Substitutions in an antibody Fv against coenzyme F420H(2) oxidase

The target was coenzyme F420H(2) oxidase (fprA).

Target sequence: VTIVYDTMHYSTQKMAHEIAEGIMAEGYDVEMFFLHEDERSEIVKSILDSKAIAIGAPTINDEPYPSIGDLMYYLKGLRFERTGIKRKAVTFGSMGGKGGTPASLGKDLGEYGFDVVDTCEVYYVPDEEENKACFKLGQKLVEEAKKI

Starting Fv, with heavy chain (HC) and light chain (LC) each numbered sequentially: VH: QVQLVQSGAEVKKPGASVKVSCKASGYTFTFYYIHWVRQAPGQGLEWMGKINPGSGSTKYAPRLQDRVTMTRDTSTSTVYMELSSLRSEDTAVYYCARVYQWGSGFDYWGQGTTVTVSS VL: DVVMTQSPLSLPVTLGQPASISCKSSQSLVFSYGKTYLNWFQQRPGQSPRRLIYEVSNLDSGVPDRFSGSGSGTDFTLKISRVEAEDVGVYYCMQGTHQPHTFGQGTRLEIK

Co-folded model of the target and the binder:
């Protein structure tokens, strides 16, 4: 399973970690990438080798960060709908205002050929219940990916 | 409590290689990048490179790229830095350090490993 | 590579007096969304470096509030309002905006 995220504060990173813990609790490995540290070619290679992905970003002015936009544009061009595998996906993010980034990313991933299972969005920093929801999101992603 | 524990001091001859280990504990090993920084005697700090322990992906400082290799073993929560074709100017204390958040430096450091390169 | 220049390189200070260390970068350290990744480290004699300040002005956990950071763009300052004996050591600025990451030369703080 591949997790890719961008973050302005630690909140989206915390969510990515909880999703990863949920995945690992089901006995699966996670490759985790931070967009500003890792090369896009390695991220895309990991996604191509995976049945399931999680993509996250914070929201600024009701739009995703530009770095996530660049990745999404690249994924659009790869035509995942033509691979014969409908990969599972979740999206996640933190917000300081209106929100909506996980839903927007999910819509785009669906158009690119992913089966978007669920989303998770929190206000600023996830609380204990939101951390549990992210953990369960990771478990759900794996449960859905097993059906492939 | 986060800890990074490094292997012991090494004495090497020019042309040899050295492999320094850094064992992480107190946190989920695959979640945080590990960087390597070295310090020659009486001098400042030099960034050597980094590894993503979850994927094994690496990036090295350009002036060391031909000689440095970083690897990890997820089963032992350990990263390794190997420097080949050693020269006397590679004599330094080598540190591993954890990055919590990109760009904001290193929140935990290993204790350092002294590597001495002498004839 | 981004060059980080500290001044002074040697800083003798009387106990209880203020100290100030300048750090200048050869390129802007402002990153996306206004984040500036200029960090300060302290290395006491015989020890590993320790982060004092991250992102210009945020004090790391356990760092006394007599330390402060300021600056923007290419010009940054670490201040100690009242120097104590435990502050002896070498102080480094470090930029995390560009790779390779680079450090200043270090400023050795000593008690007169």
């Amino acid at each position: 399973v591949t997790i890719v995220y961008d973050t302005m504060h630690y909140s989206t990173q915390k969510m990515a970690h909880e999703i990863a813990e949920g995945i690992m609790a089901e006995g699966y490995d996670v490759e985790m990438f931070f967009l500003h540290e890792d090369e896009r070619s390695e991220i895309v290679k990991s996604i191509l080798d995976s049945k399931a992905i999680a993509i996250g970003a914070p929201t600024i002015n009701d739009e995703p960060y530009p770095s996530i936009g660049d990745l999404m544009y690249y994924l659009k061009g790869l035509r995942f709908e033509r691979t014969g595998i409908k990969r599972k996906a979740v999206t996640f993010g933190s917000m300081g205002g209106k929100g909506g980034t996980p839903a927007s990313l999910g819509k785009d991933l669906g158009e690119y050929g992913f089966d978007v299972v669920d989303t998770c969005e929190v206000y600023y920093v996830p609380d204990e219940e939101e951390n549990k929801a992210c953990f369960k999101l990771g478990q759900k992603l794996v449960e859905e990916a097993k059906k492939i | 409590q986060v800890q990074l524990v490094q292997s012991g001091a090494e004495v090497k001859k020019p042309g040899a290689s050295v492999k320094v280990s850094c064992k992480a504990s107190g946190y989920t090993f695959t979640f945080y990048y590990i960087h390597w920084v070295r310090q020659a005697p009486g001098q400042g700090l030099e960034w050597m490179g980094k590894i993503n322990p979850g994927s094994g992906s690496t990036k090295y400082a350009p002036r060391l790229q031909d000689r440095v290799t970083m690897t990890r073993d997820t089963s032992t929560s350990t990263v390794y830095m190997e420097l080949s074709s050693l020269r006397s100017e590679d004599t330094a204390v080598y540190y591993c350090a954890r990055v919590y958040q990109w760009g904001s430096g290193f929140d935990y450091w290993g204790q350092g490993t002294t590597v001495t390169v002498s004839s | 590579d981004v060059v980080m220049t500290q001044s002074p390189l040697s800083l003798p200070v009387t106990l209880g007096q203020p100290a100030s260390i300048s750090c200048k970068s050869s390129q802007s350290l402002v990153f996306s969304y206004g984040k500036t990744y200029l960090n300060w480290f302290q290395q006491r004699p015989g020890q590993s470096p320790r982060r004092l300040i991250y992102e210009v002005s945020n004090l790391d956990s356990g760092v006394p509030d007599r330390f402060s950071g300021s600056g923007s763009g290419t010009d940054f300052t670490l201040k100690i309002s009242r120097v104590e004996a435990e502050d002896v050591g070498v102080y480094y600025c470090m930029q995390g905006t560009h790779q390779p990451h680079t450090f200043g030369q270090g400023t050795r703080l000593e008690i007169k």

None of these antibodies was made or assayed, so all structures and binding effects are computed predictions.

1. HC T28W, in CDR-H1, was predicted to be harmful relative to the starting parent sequence. The threonine had hydrogen-bonded to target E21, on a helix, and with tryptophan the complex could not be modelled reliably. The large ring may not have fitted where a small hydroxyl group had served. HC T28 stayed.

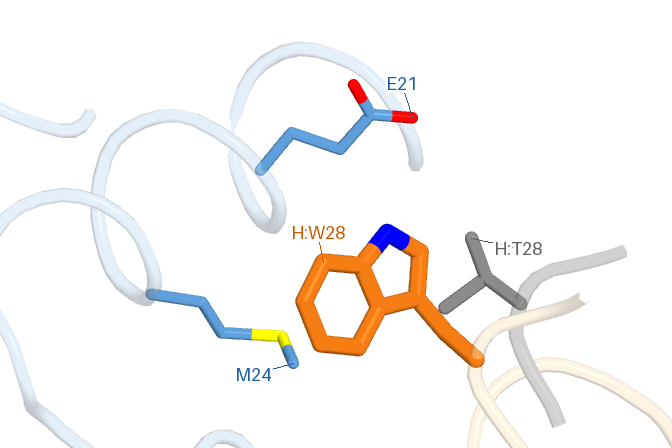
HC T28W with target E21 and M24, showing the old side chain in gray, the new one in orange and target residues in blue. Dashes in these pictures mark polar contacts in a single prediction; a bond that most other predictions lack is treated as absent in the text.

2. HC Y33V, also in CDR-H1, was predicted to be tolerated, ranking about level with the parent sequence. Tyrosine had rested against target F34, E37 and D38, hydrogen-bonding to D38 and the F34 backbone. Valine kept only the packing against target F34, while HC K59 and Q101 gained hydrogen bonds and some other contacts dropped away. This suggested that nonpolar contact mattered more here than the hydroxyl. The substitution was not carried forward.

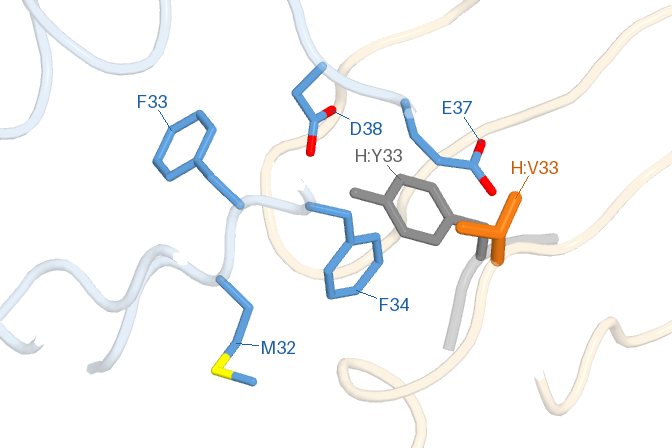
HC Y33V beside target F34, E37 and D38.

3. LC Q99R and LC H101Y, paired in CDR-L3, were predicted to be advantageous. The glutamine's hydrogen bond to target E37 became a salt bridge from arginine. LC H101 had made no consistent contact, and its tyrosine replacement only grazed the same glutamate. Charge pairing was the likelier explanation, but neither substitution was tried alone. Both entered the parent sequence.

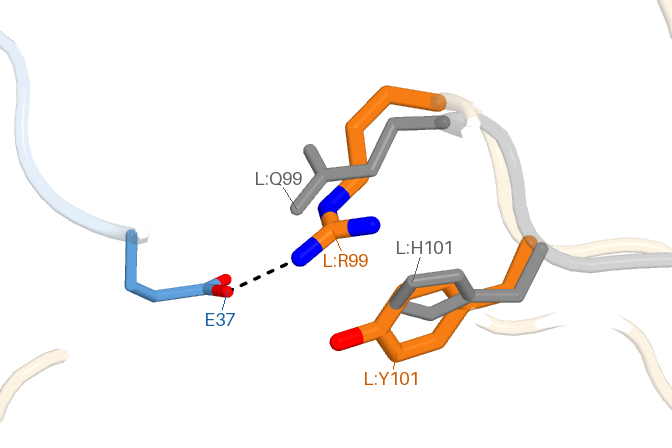
LC Q99R and LC H101Y with target E37.

4. For HC N52Y, in CDR-H2, the predicted effect was severely damaging. Asparagine had hydrogen-bonded to target D38 and to the backbone of target M32, in a strand. The tyrosine variant gave no trustworthy bound structure. A short amide can both donate and accept hydrogen bonds at close range, and a long aromatic side chain probably could not reproduce that geometry. The parent sequence stood.

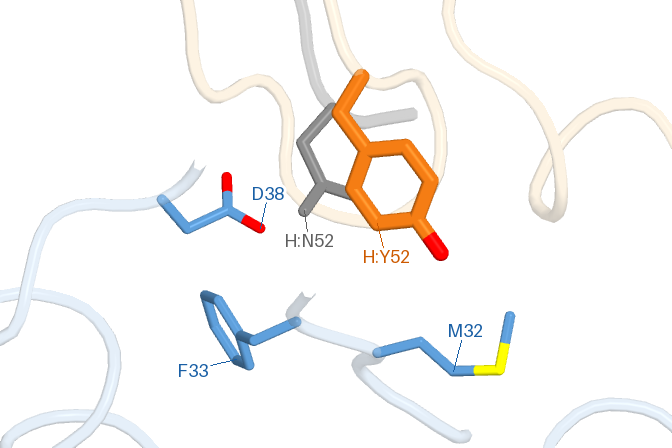
HC N52Y near target M32, F33 and D38.

5. HC K50N, in the same loop, was predicted to be harmful. Lysine had lain against target E37, forming a salt bridge with its carboxylate and a hydrogen bond with its backbone. Asparagine still hydrogen-bonded to that residue but had no charge to offer. New contacts from HC K59 to target E37 and E39 apparently did not make up for the lost charge and reach, and the lysine remained.

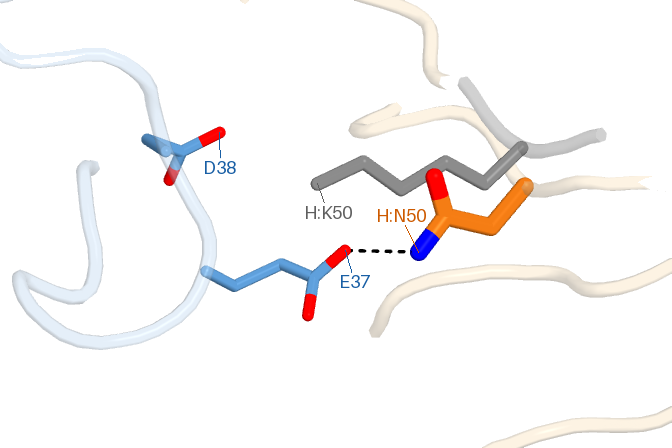
HC K50N with target E37 and D38.

6. The CDR-H2 substitution HC S57N was predicted to be harmless, with no clear gain. Serine's hydrogen bond to target E42 gave way to simple packing against that residue, while LC Y101 picked up a hydrogen bond to target E37. Either the serine's bond contributed little or the changes offset each other. The parent sequence kept serine.

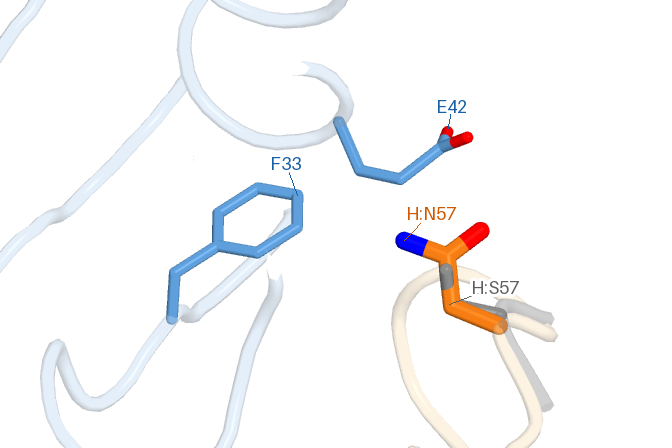
HC S57N beside target F33 and E42.

7. HC K50R was predicted to be helpful. Arginine preserved everything lysine had done at target E37 and added a salt bridge to target D38. Nearby, HC K59 gained contacts with the target's E37 backbone and E39. The broad guanidinium group can engage neighbouring carboxylates at once, which plausibly suited this acidic loop better than lysine's compact amine. HC R50 was carried forward.

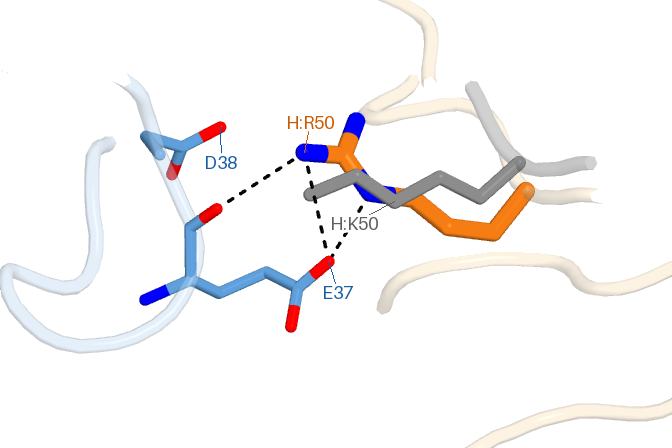
HC K50R with target E37 and D38.

8. This step combined HC N52Y with HC G54N in CDR-H2 and was predicted to be damaging. Glycine had only brushed target V30 and E31, whereas HC N54 leaned on E31 and hydrogen-bonded to the target backbone at V30 and M32. HC Y52 touched target M32 but lacked the original asparagine's hydrogen bonds, and HC Y33 lost its hold on target F34. Those losses seemed to outweigh the gains, consistent with step 4, although the separate effect of HC G54N was unknown. Neither substitution was kept.

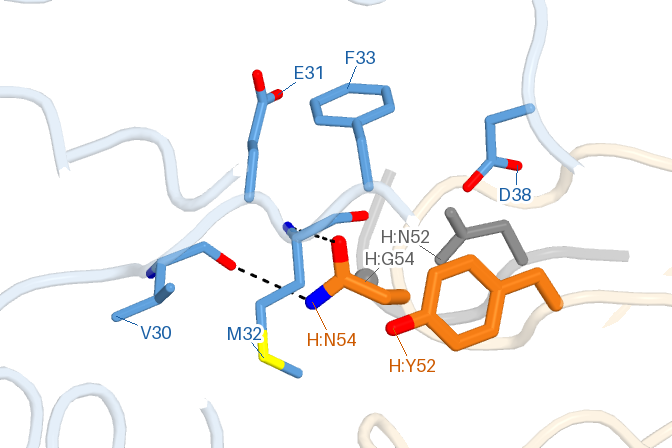
HC N52Y and HC G54N with target V30, E31, M32 and D38.

9. Together, HC R50H and the framework substitution LC Y54F were predicted to be harmful. Histidine, shorter and mostly uncharged at neutral pH, still met target E37 but lost the backbone hydrogen bond and the salt bridges to E37 and D38. LC Y54 had made only glancing contact with target Y10, and phenylalanine made no lasting contact. The missing charge was the more plausible cause, given step 5, though a cost from the LC change could not be excluded. The pair was dropped.

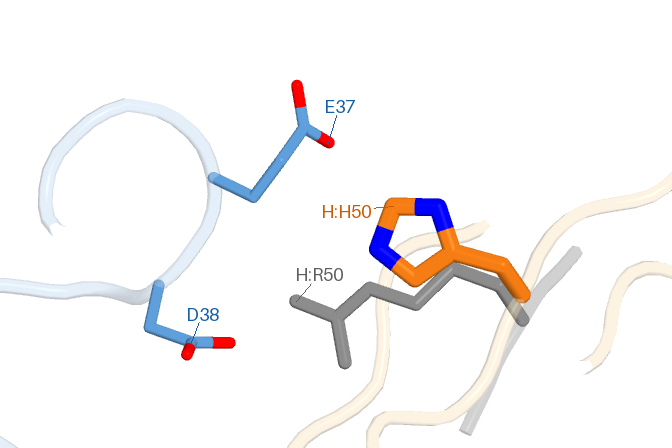
HC R50H with target E37 and D38.

10. HC F31K in CDR-H1, combined with HC G54T, was predicted to be very damaging. The phenylalanine had covered a broad patch made of target H17, A20, E21 and M24 on a helix and M32 on a strand. No dependable binding arrangement emerged for the variant. A flexible, charged lysine would be expected to cover this partly nonpolar surface poorly, but a branched threonine in place of glycine might also have strained CDR-H2. The effects could not be separated, and the parent sequence was unchanged.

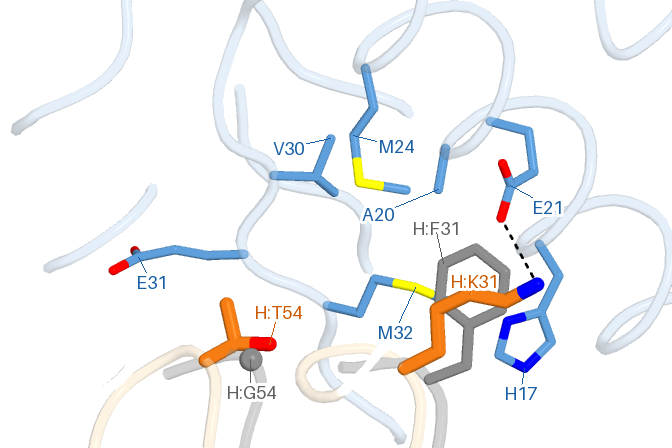
HC F31K and HC G54T with target H17, A20, E21, M24 and V30 to M32.

11. HC G54S, paired with LC F31Y in CDR-L1, was predicted to be advantageous. Where glycine had hardly reached the target, serine sat against target E31 and hydrogen-bonded to the M32 backbone. The LC tyrosine retained phenylalanine's contact with target H36 and added a hydrogen bond to it. Each substitution supplied a hydroxyl with little extra bulk, so either or both could have accounted for the gain. Both joined the parent sequence.

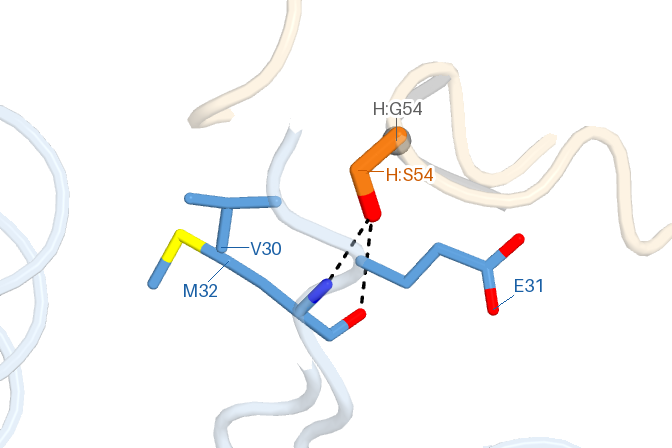
HC G54S beside target V30, E31 and M32.

12. A harmful effect was predicted for HC S55R, in CDR-H2. Serine had nestled against target E31 and F33. Arginine kept those contacts, reached target S46 and formed salt bridges with target E31 and D49, so the local contacts did not explain the result. HC F31 did lose touch with target M32, and ordering and desolvating an arginine can cost more than its salt bridges return, but these were only possible reasons. Serine stayed.

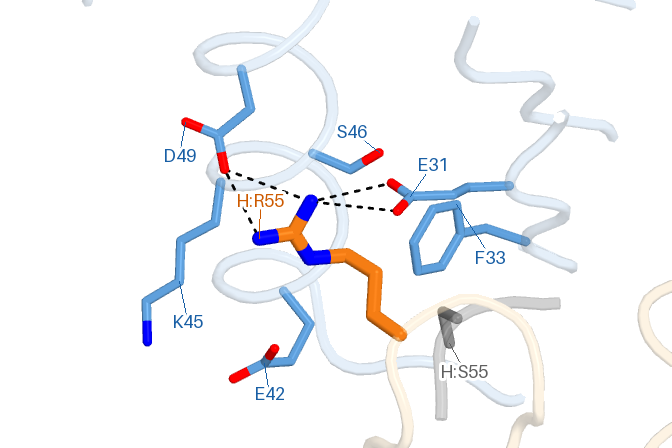
HC S55R with target E31, F33, S46 and D49.

13. HC Y33N was predicted to be damaging. Asparagine gave up the tyrosine's packing and hydrogen bonds, leaving only a faint contact with target E37, and HC K59 lost its bonds to target E37 and E39. Valine had been tolerated here, albeit in an earlier parent sequence, and had still touched target F34. The comparison pointed to that hydrophobic contact as the main job of the position. Tyrosine was retained.

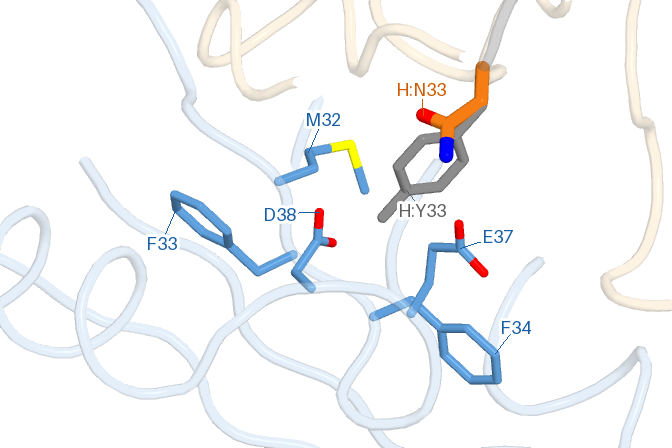
HC Y33N beside target F34, E37 and D38.

14. HC N52W was predicted to be severely harmful. Asparagine had linked the target's M32 backbone and D38 through hydrogen bonds, and with tryptophan the antibody could not be placed on the target with confidence. As with both variants carrying tyrosine here, a bulky ring seemed ill suited to a close polar site. The substitution was discarded.

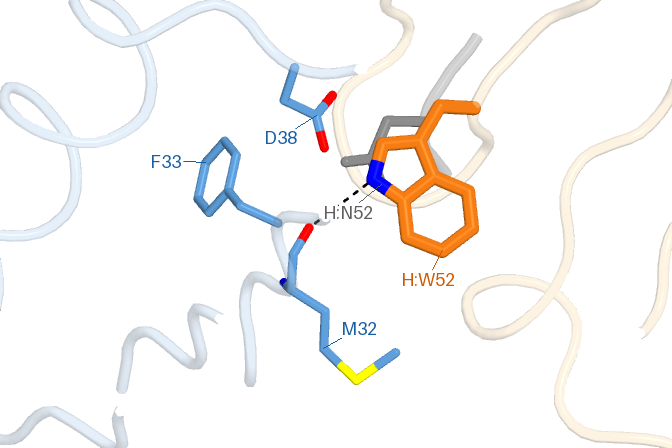
HC N52W near target M32, F33 and D38.

The best design was the parent sequence from step 11, carrying HC K50R and G54S with LC F31Y, Q99R and H101Y. As a set, these were predicted to be highly advantageous over the start, and the interface was modelled with moderate confidence.

Best design: VH: QVQLVQSGAEVKKPGASVKVSCKASGYTFTFYYIHWVRQAPGQGLEWMGRINPSSGSTKYAPRLQDRVTMTRDTSTSTVYMELSSLRSEDTAVYYCARVYQWGSGFDYWGQGTTVTVSS VL: DVVMTQSPLSLPVTLGQPASISCKSSQSLVYSYGKTYLNWFQQRPGQSPRRLIYEVSNLDSGVPDRFSGSGSGTDFTLKISRVEAEDVGVYYCMQGTHRPYTFGQGTRLEIK

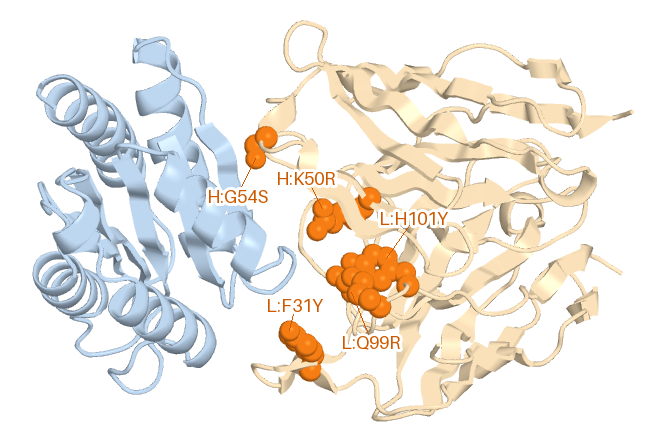
The whole final complex, with the target in pale blue, the antibody in pale orange and side chains that differ from the start as orange spheres.

Against this target, the predictions favored long, positive side chains facing the acidic loop from E37 to E39. Arginine was the best residue tried at HC 50, where it paired with target E37 and D38, while LC R99 and HC K59 formed salt bridges with target E37 and E39, respectively. Aromatic residues supplied much of the modelled packing: HC F31 covered the target's helix face, HC Y33 and W102 met target F34, and HC Y100 met target Y10. At HC 33, hydrophobic contact appeared more important than the ring itself.

Along the target strand from V30 to F34, the predictions favored small polar residues, above all asparagine at HC 52, along with serine at HC 55. Hydroxyl groups at HC 28, HC 54 and LC 31 found partners in target E21, the M32 backbone and H36, though the last two were assessed only together. The predictions argued against bulky aromatics at HC 28 or 52, a short neutral residue at HC 50, asparagine at HC 33, and lysine at HC 31 combined with threonine at HC 54. They also disfavored arginine at HC 55, where new salt bridges were not enough to make a better design.